# Side-chain swaps in a minibinder against an Imm50 family immunity protein

The target was an Imm50 family immunity protein from Burkholderiaceae: MKLVELAGAELLRRVFSYSPTTEKIDLFDISLKRDGKVFVANFDLIDQIPDRPPEKWKNFNRCRVGIYCAVVSELQVLGWNARNISTLCITKVSDKYGVRITGESLEIKFLCQFISLTGPTVYLDEE

The starting design was an 82-residue minibinder: SKREENIAKFKQAARQTVPFLKFLAGTNVDDVAREVERLLNGGEYEGVLRVLDRAADERSSDEIERRYLHAHIRHLQEYLEQ

Co-folded model of the target and the binder:
Amino acid sequence: MKLVELAGAELLRRVFSYSPTTEKIDLFDISLKRDGKVFVANFDLIDQIPDRPPEKWKNFNRCRVGIYCAVVSELQVLGWNARNISTLCITKVSDKYGVRITGESLEIKFLCQFISLTGPTVYLDEE
Amino acid sequence: SKREENIAKFKQAARQTVPFLKFLAGTNVDDVAREVERLLNGGEYEGVLRVLDRAADERSSDEIERRYLHAHIRHLQEYLEQ
Repeated sequence: MKLVELAGAELLRRVFSYSPTTEKIDLFDISLKRDGKVFVANFDLIDQIPDRPPEKWKNFNRCRVGIYCAVVSELQVLGWNARNISTLCITKVSDKYGVRITGESLEIKFLCQFISLTGPTVYLDEE
Repeated sequence: SKREENIAKFKQAARQTVPFLKFLAGTNVDDVAREVERLLNGGEYEGVLRVLDRAADERSSDEIERRYLHAHIRHLQEYLEQ
């Protein structure tokens, strides 16, 4: 599944002339909520920034998006590091979604019933 | 046909939205589920959207989670428009 296919992706579809991919992301944080039944991840799209930004978005070189995943099961998290350059894959598995975030040492995988896109937002990283 | 496929996707997604509402609201939503099924069986798909929108507003107390519910409902509407 592509990010543009998720619920909440209306703004993402508006600000990009193409469908951004998750083959290379910079994963900043993950959170477990509601006793582990909600998984939230926030990440930057590497080398992909809005090419149709609204007028309010000025002076940016980074695009941040997130996913909100509910009714999580079978969660595994291995190899979290200070920098998590990763690949995010979302697949339909029967009546659920399989989510997998993998990097050099990172392995995150789980099932969930619901996924929503959060963002996008933009910012300037001067470093 | 494309229309038949989109309606099937709509029905599946609409039925999935009711458990999501239950998860977020933390309360019984059997009345919403029955009304959704009645409307789906009667081909009243825009009525399904209205019932789900109303339930999201009435049953969810958290503004962020209510926003996610409305995002899912808007996503359902896209199937009907194609």

All structures here, and every gain, loss or tie in binding, were computed rather than measured.

The site spanned several target strands, carrying Val38, Tyr68, Ala70, Phe114 and Ser116. Target loops added Ala7, Arg34 and Val71, and a helix supplied Glu10 and Arg13. The binder met this surface with helices 1 and 4. Each design was compared with the baseline, meaning the best design up to that point, initially the starting sequence.

## F23H+A71G

In binder helix 1, Phe23 lay against the target's Arg34, Lys37, Val38, Ala70 and Val71, and its backbone hydrogen-bonded to Arg34. Ala71, in helix 4, grazed target Ala7, Gly8 and Glu10. With histidine and glycine in their places, the design was predicted to bind more weakly.

No reliable binding pose emerged. Histidine is more polar than phenylalanine and glycine loosens helices, so either swap could have been responsible.

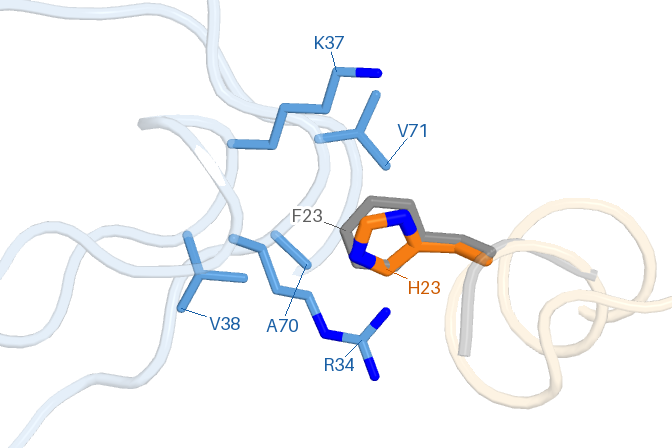
F23H overlaid on the baseline pose, with the old side chain gray, the new one orange, and target Arg34, Lys37, Val38, Ala70 and Val71 blue. In every panel, a dashed line is a polar contact in that particular model; a bond that most other predictions lack is treated as absent in the text.

## Y68F

The binder's own Tyr68, in helix 4, rested on target Tyr68, Ser116 and Thr118. Removing its hydroxyl weakened predicted binding. The variant's placement was uncertain, but a more hydrophobic ring apparently offered no advantage.

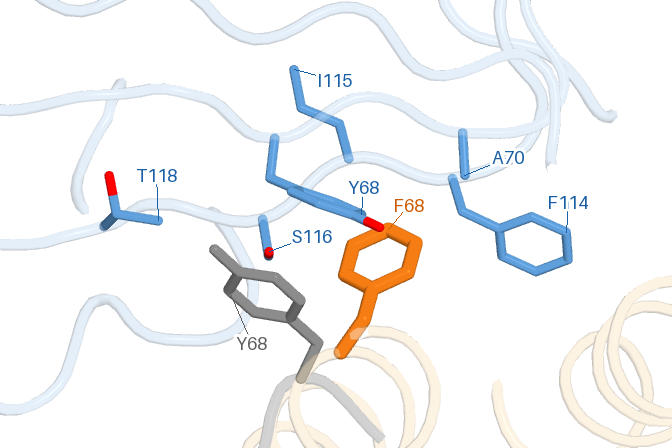
Y68F beside target Tyr68, Phe114, Ser116 and Thr118.

## F20E

Glutamate replaced Phe20, a helix 1 residue that touched target Phe114. This design was predicted to bind more weakly and had no dependable pose. A charge was probably a poor partner for the target's aromatic ring.

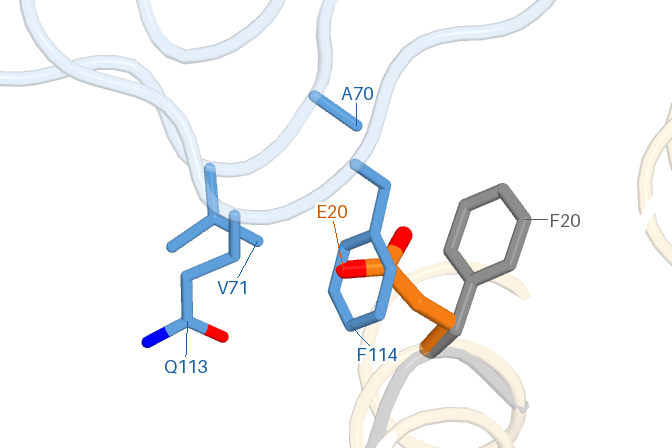
F20E overlaid on the baseline pose near target Ala70, Val71, Gln113 and Phe114.

## F23Y+E65Q

Binder Phe23, nestled by target Val38, Ala70 and Val71, became tyrosine, while Glu65, salt-bridged from helix 4 to target Arg34, became glutamine. Predicted binding fell.

The complex could not be modelled with confidence. A hydroxyl in nonpolar surroundings, the loss of a charge pair, or both may have cost it.

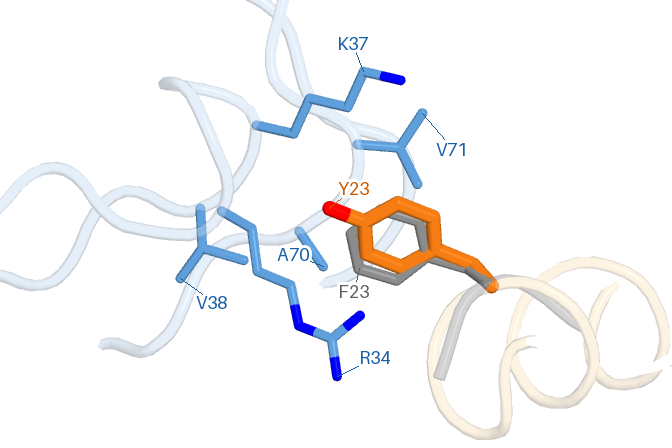
F23Y superimposed on the baseline pose among target Arg34, Val38, Ala70 and Val71.

## F23D

Aspartate took the place of the binder's Phe23 ring, which lay between target Arg34, Lys37 and their hydrophobic neighbors. The variant was expected to bind more weakly, and its pose was unresolved. Despite the nearby positive charges, a short acid seemed unable to stand in for the ring.

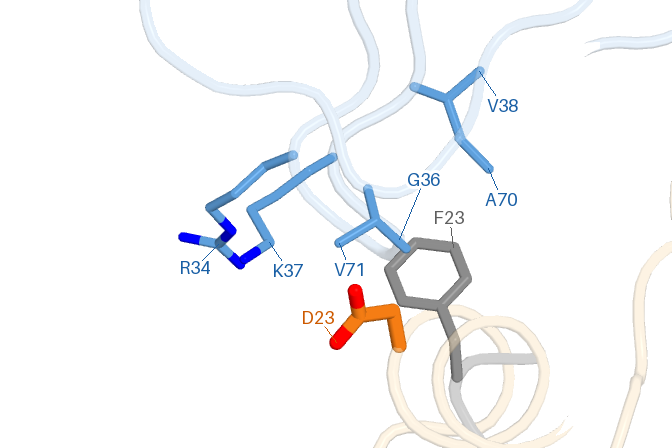
F23D with target Arg34, Gly36, Lys37, Val38, Ala70 and Val71.

## Y68Q+E78Y

Glutamine replaced binder Tyr68, which contacted target Tyr68, Ser116 and Thr118. Tyrosine replaced Glu78 in helix 4, which paired with target Arg13 but also sat near the like-charged Glu10. Together the swaps gave weaker computed binding.

No clear pose was available to explain this. Giving up the Arg13 salt bridge may have contributed.

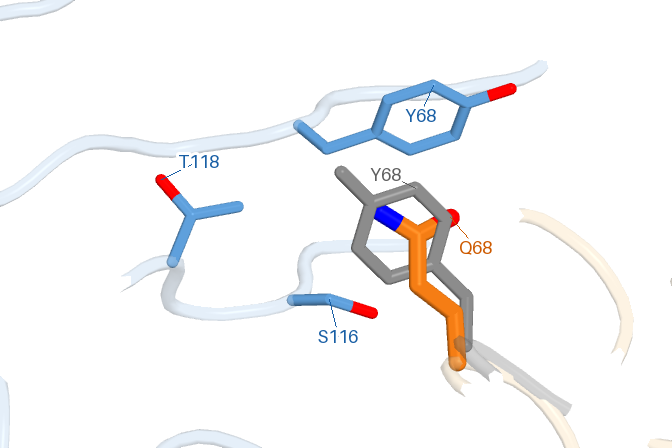
Y68Q laid onto the baseline pose beside target Tyr68, Ser116 and Thr118.

## Y68V

Here binder Tyr68, spread across target Tyr68, Ser116 and Thr118, became valine. The design was predicted to bind much more tightly and became the baseline.

Val68 kept only the contact with target Tyr68, which binder Ile64 now touched too. Binder His72 traded its hydrogen bond to target Ser116 for packing against it. A compact hydrophobic side chain probably let helix 4 settle better than a ring did.

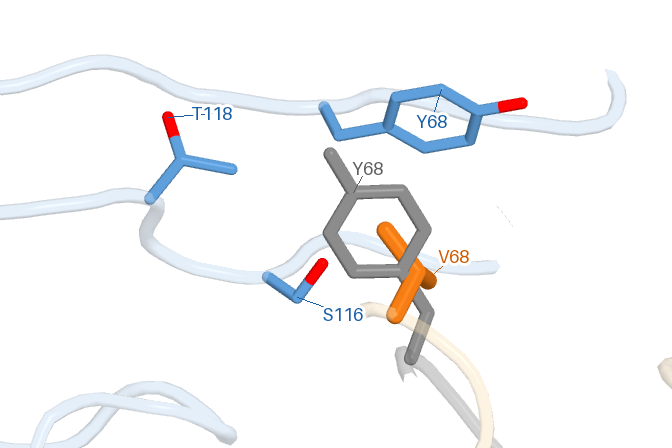
Y68V facing target Tyr68, Ser116 and Thr118.

## H72N

His72, in helix 4, leaned on target Ala7 and Ser116. Swapping it for asparagine left predicted binding about the same, so histidine stayed. Asn72 hydrogen-bonded to target Ser116, perhaps making up for the lost packing.

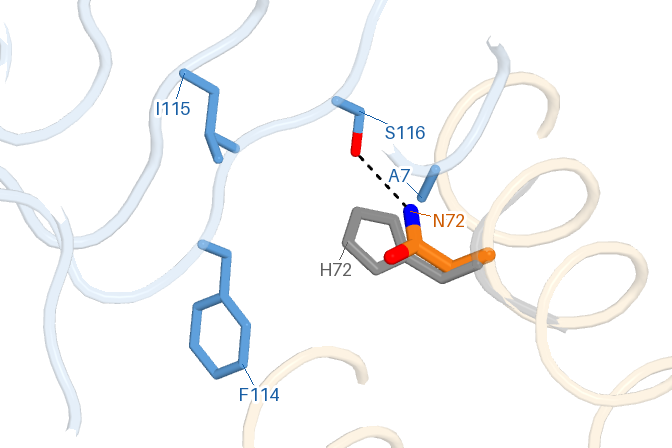
H72N near target Ala7, Phe114, Ile115 and Ser116.

## F20L

Binder Phe20, by now touching target Ala70 as well as Phe114, was changed to leucine. Modelled binding tightened, and the swap was carried forward.

Leu20 contacted only target Phe114, so the contacts alone did not explain the gain. Leucine may simply have fitted more comfortably while remaining hydrophobic.

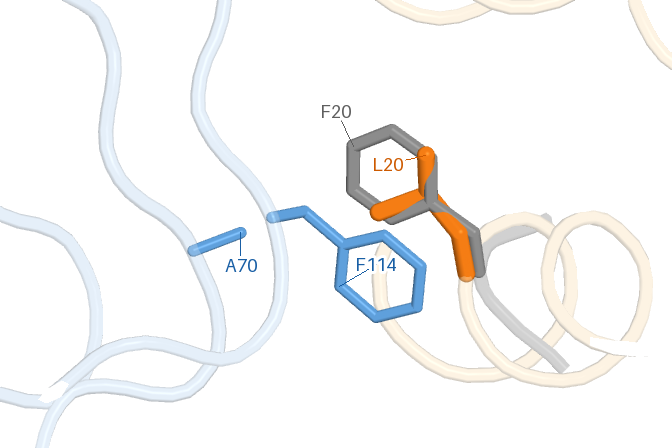
F20L alongside target Ala70 and Phe114.

## L24E+R74F

Leu24, in helix 1, touched target Tyr68 and hydrogen-bonded through its backbone to Arg34. Arg74, in helix 4, formed a salt bridge with target Glu10. With glutamate and phenylalanine there, respectively, the design was predicted to bind much more weakly.

It found no convincing pose. Charging a hydrophobic contact and removing a salt bridge were both plausible causes.

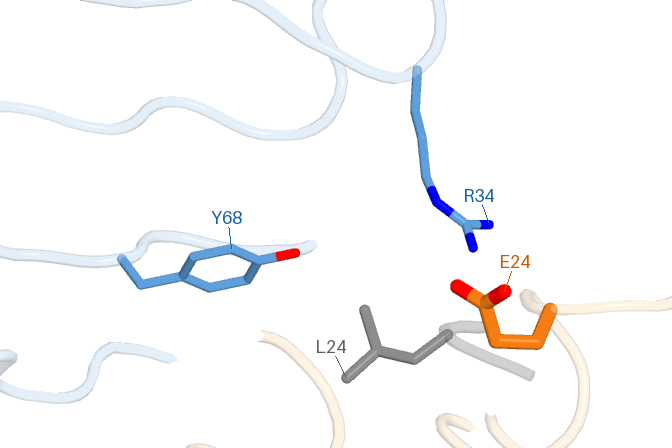
L24E overlaid on the baseline pose by target Arg34 and Tyr68.

## A71R+R74P

Arginine replaced binder Ala71, which brushed target Ala7 and Gly8, and proline replaced Arg74, the partner of target Glu10. Predicted binding dropped sharply.

The binder's position was left in doubt. Proline could have disrupted helix 4, and arginine may have been too bulky so near the target loop.

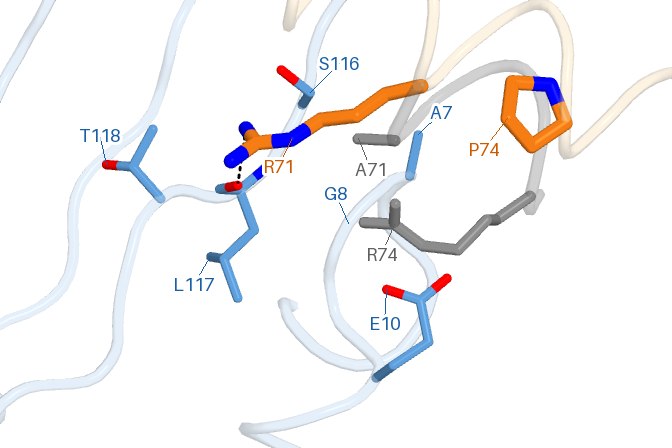
A71R+R74P near target Ala7, Gly8, Glu10 and Ser116.

## V68A

Binder Val68, in contact with target Tyr68, was trimmed to alanine. The result was expected to bind far more weakly.

Ala68 still reached the target's ring, but binder Leu24 no longer did. Valine's extra carbons likely helped hold this hydrophobic cluster together, suggesting that a side chain here could be too small as well as too large.

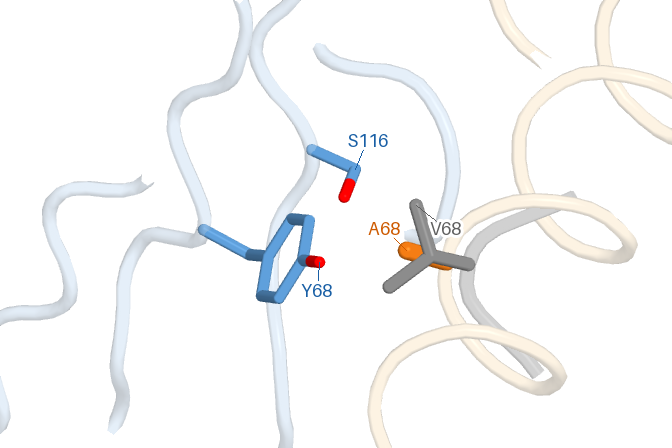
V68A next to target Tyr68 and Ser116.

## F23D with Leu20 and Val68

Aspartate was tried again at binder Phe23, which still lay against target Arg34, Lys37, Val38, Ala70 and Val71. On this baseline, computed binding was much weaker.

The binder shifted. Asp23 made a backbone-to-backbone hydrogen bond with target Gly36, and Val68 reached target Ser116. However, Leu24 lost its hold on target Arg34 and Tyr68, and Glu65 lost its salt bridge. The ring seemed to anchor contacts well beyond its own.

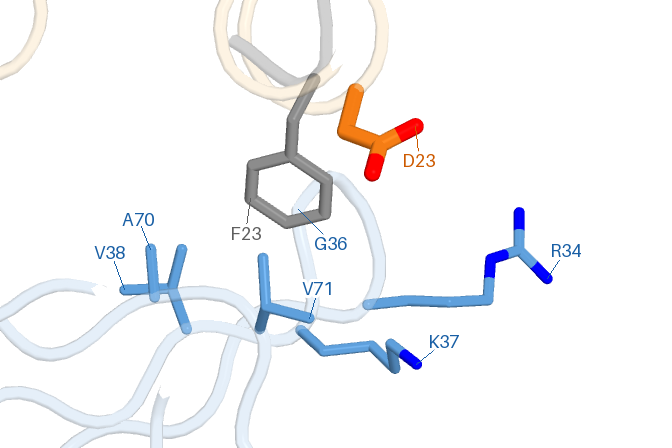
F23D amid target Arg34, Gly36, Lys37 and Val38.

## L20A+H75E

Binder Leu20, on target Phe114, became alanine, and His75, resting on target Ala7 from helix 4, became glutamate. This design was predicted to bind far more weakly.

No trustworthy pose resulted. Alanine may have been too short to reach Phe114, or the new acid may have been repelled by target Glu10.

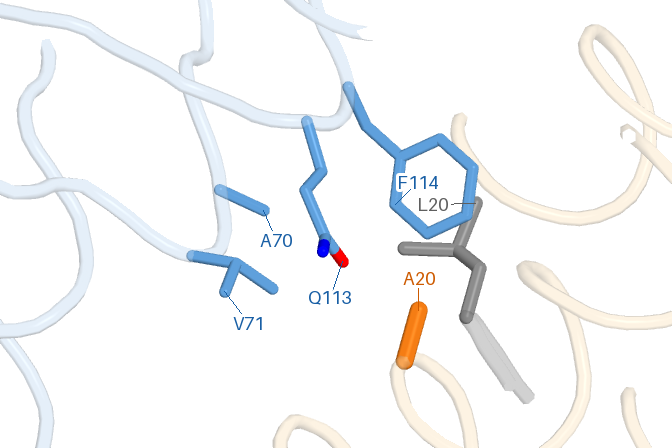
L20A with target Ala70, Val71, Gln113 and Phe114.

## I64E+L76A

In helix 4, glutamate replaced Ile64, which touched target Tyr68, and alanine replaced Leu76, which had no consistent target contact. The design was predicted to bind more tightly, and both swaps entered the baseline.

Glu64 still lay against target Tyr68 and added a salt bridge to Lys33. Ala76 made no lasting contact, and binder Arg74 lost its bridge to target Glu10. The new charge pair was a plausible benefit, though neither swap was tested alone.

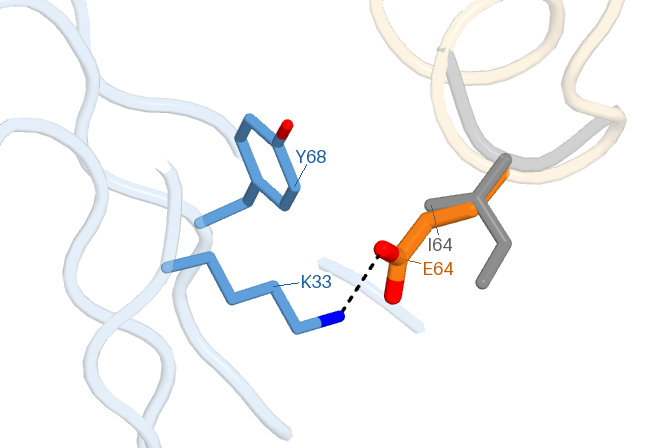
I64E beside target Lys33 and Tyr68.

## L20Y+E64W

Binder Leu20, against target Phe114, became tyrosine, while Glu64, against target Lys33 and Tyr68, became tryptophan. A large loss in predicted binding followed.

The pose was uncertain. Tryptophan could not keep the salt bridge, and either ring may have crowded the interface.

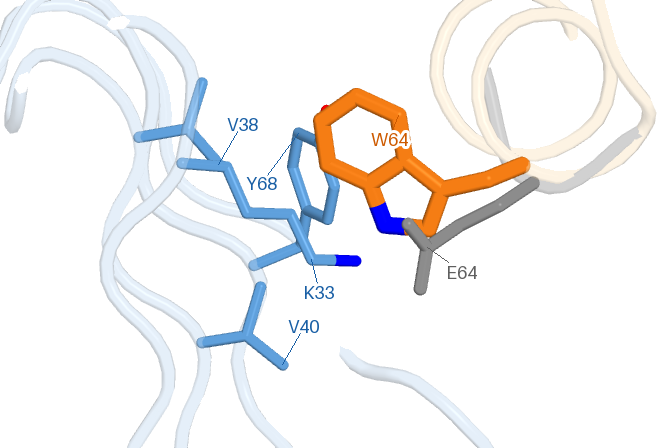
E64W superimposed on the baseline pose near target Lys33, Val38, Val40 and Tyr68.

## E65Q

Binder Glu65, salt-bridged to target Arg34, was changed to glutamine on its own. The variant was predicted to bind more weakly.

Gln65 made no persistent target contact. Binder Phe23 also slipped off target Val38 and Ala70, and its backbone hydrogen bond moved from Arg34 to Gly36. The charge pair probably helped keep that ring seated.

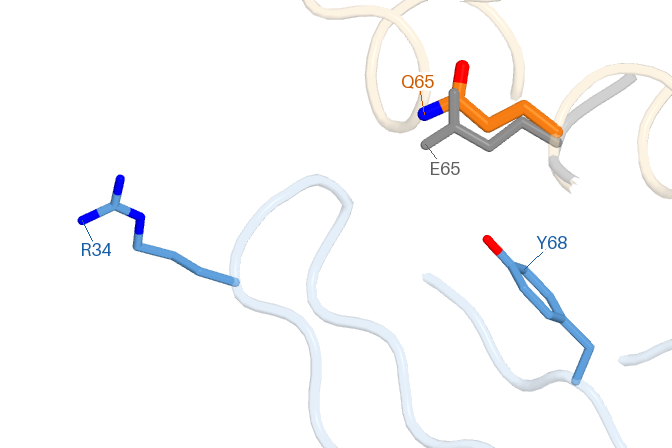
E65Q by target Arg34 and Tyr68.

## N41E

Asn41, in binder helix 2, had no regular contact with the target. Changing it to glutamate made little difference to predicted binding, and the baseline stood. Glu41 did not engage the target either, which likely explained the tie.

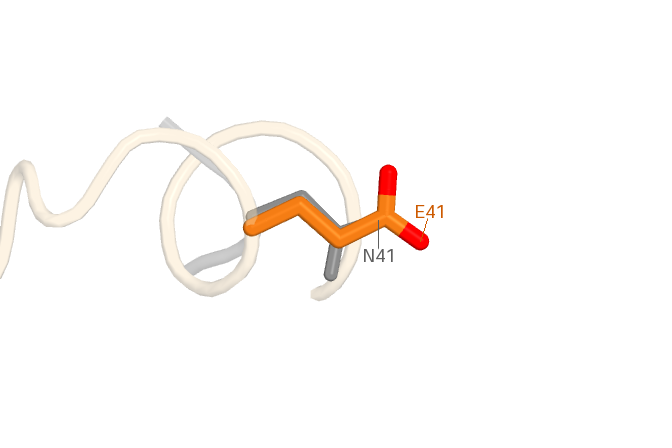
N41E, with no target residue close enough to draw.

## F20L+I64E+Y68V+L76A

The best design overall was predicted to bind much more tightly than the start, with a confidently modelled interface. Its sequence was: SKREENIAKFKQAARQTVPLLKFLAGTNVDDVAREVERLLNGGEYEGVLRVLDRAADERSSDEEERRVLHAHIRHAQEYLEQ

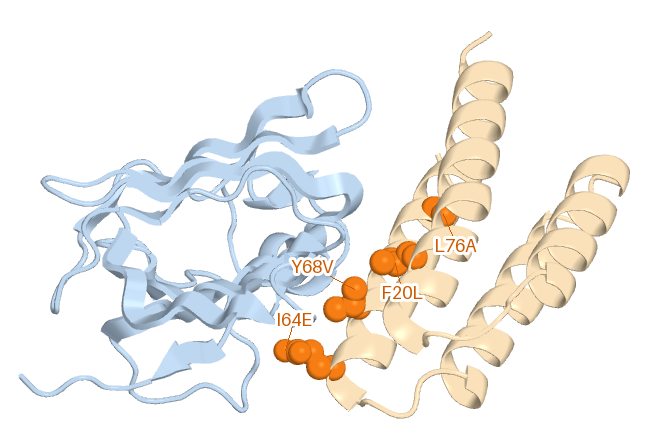
The whole complex, with the target pale blue, the binder pale orange, and F20L, I64E, Y68V and L76A as orange spheres.

## What this target wants from a binder

The predictions favored a hydrophobic center with well-matched side-chain sizes. On binder helix 1, that meant phenylalanine at 23 against target Lys37, Val38, Ala70 and Val71, leucine at 20 against Phe114, and leucine at 24 against Tyr68. On helix 4, position 68 did best with valine, which outranked both aromatic rings and alanine.

Around that center, the favored design placed binder Glu64 and Glu65 opposite target Lys33 and Arg34, with the clearest evidence for Glu65. Binder position 72 accepted histidine or asparagine beside target Ser116. Binder Gln16, His75 and Glu78 met target Gln113, Ala7 and Arg13, respectively, although their separate contributions were not tested.

The predictions argued against acids at binder positions 20 and 23, and against neutralizing Glu65. Glycine or proline in helix 4, a charge at 24 and a bulky ring at 64 also deserve caution, though each appeared only alongside another swap.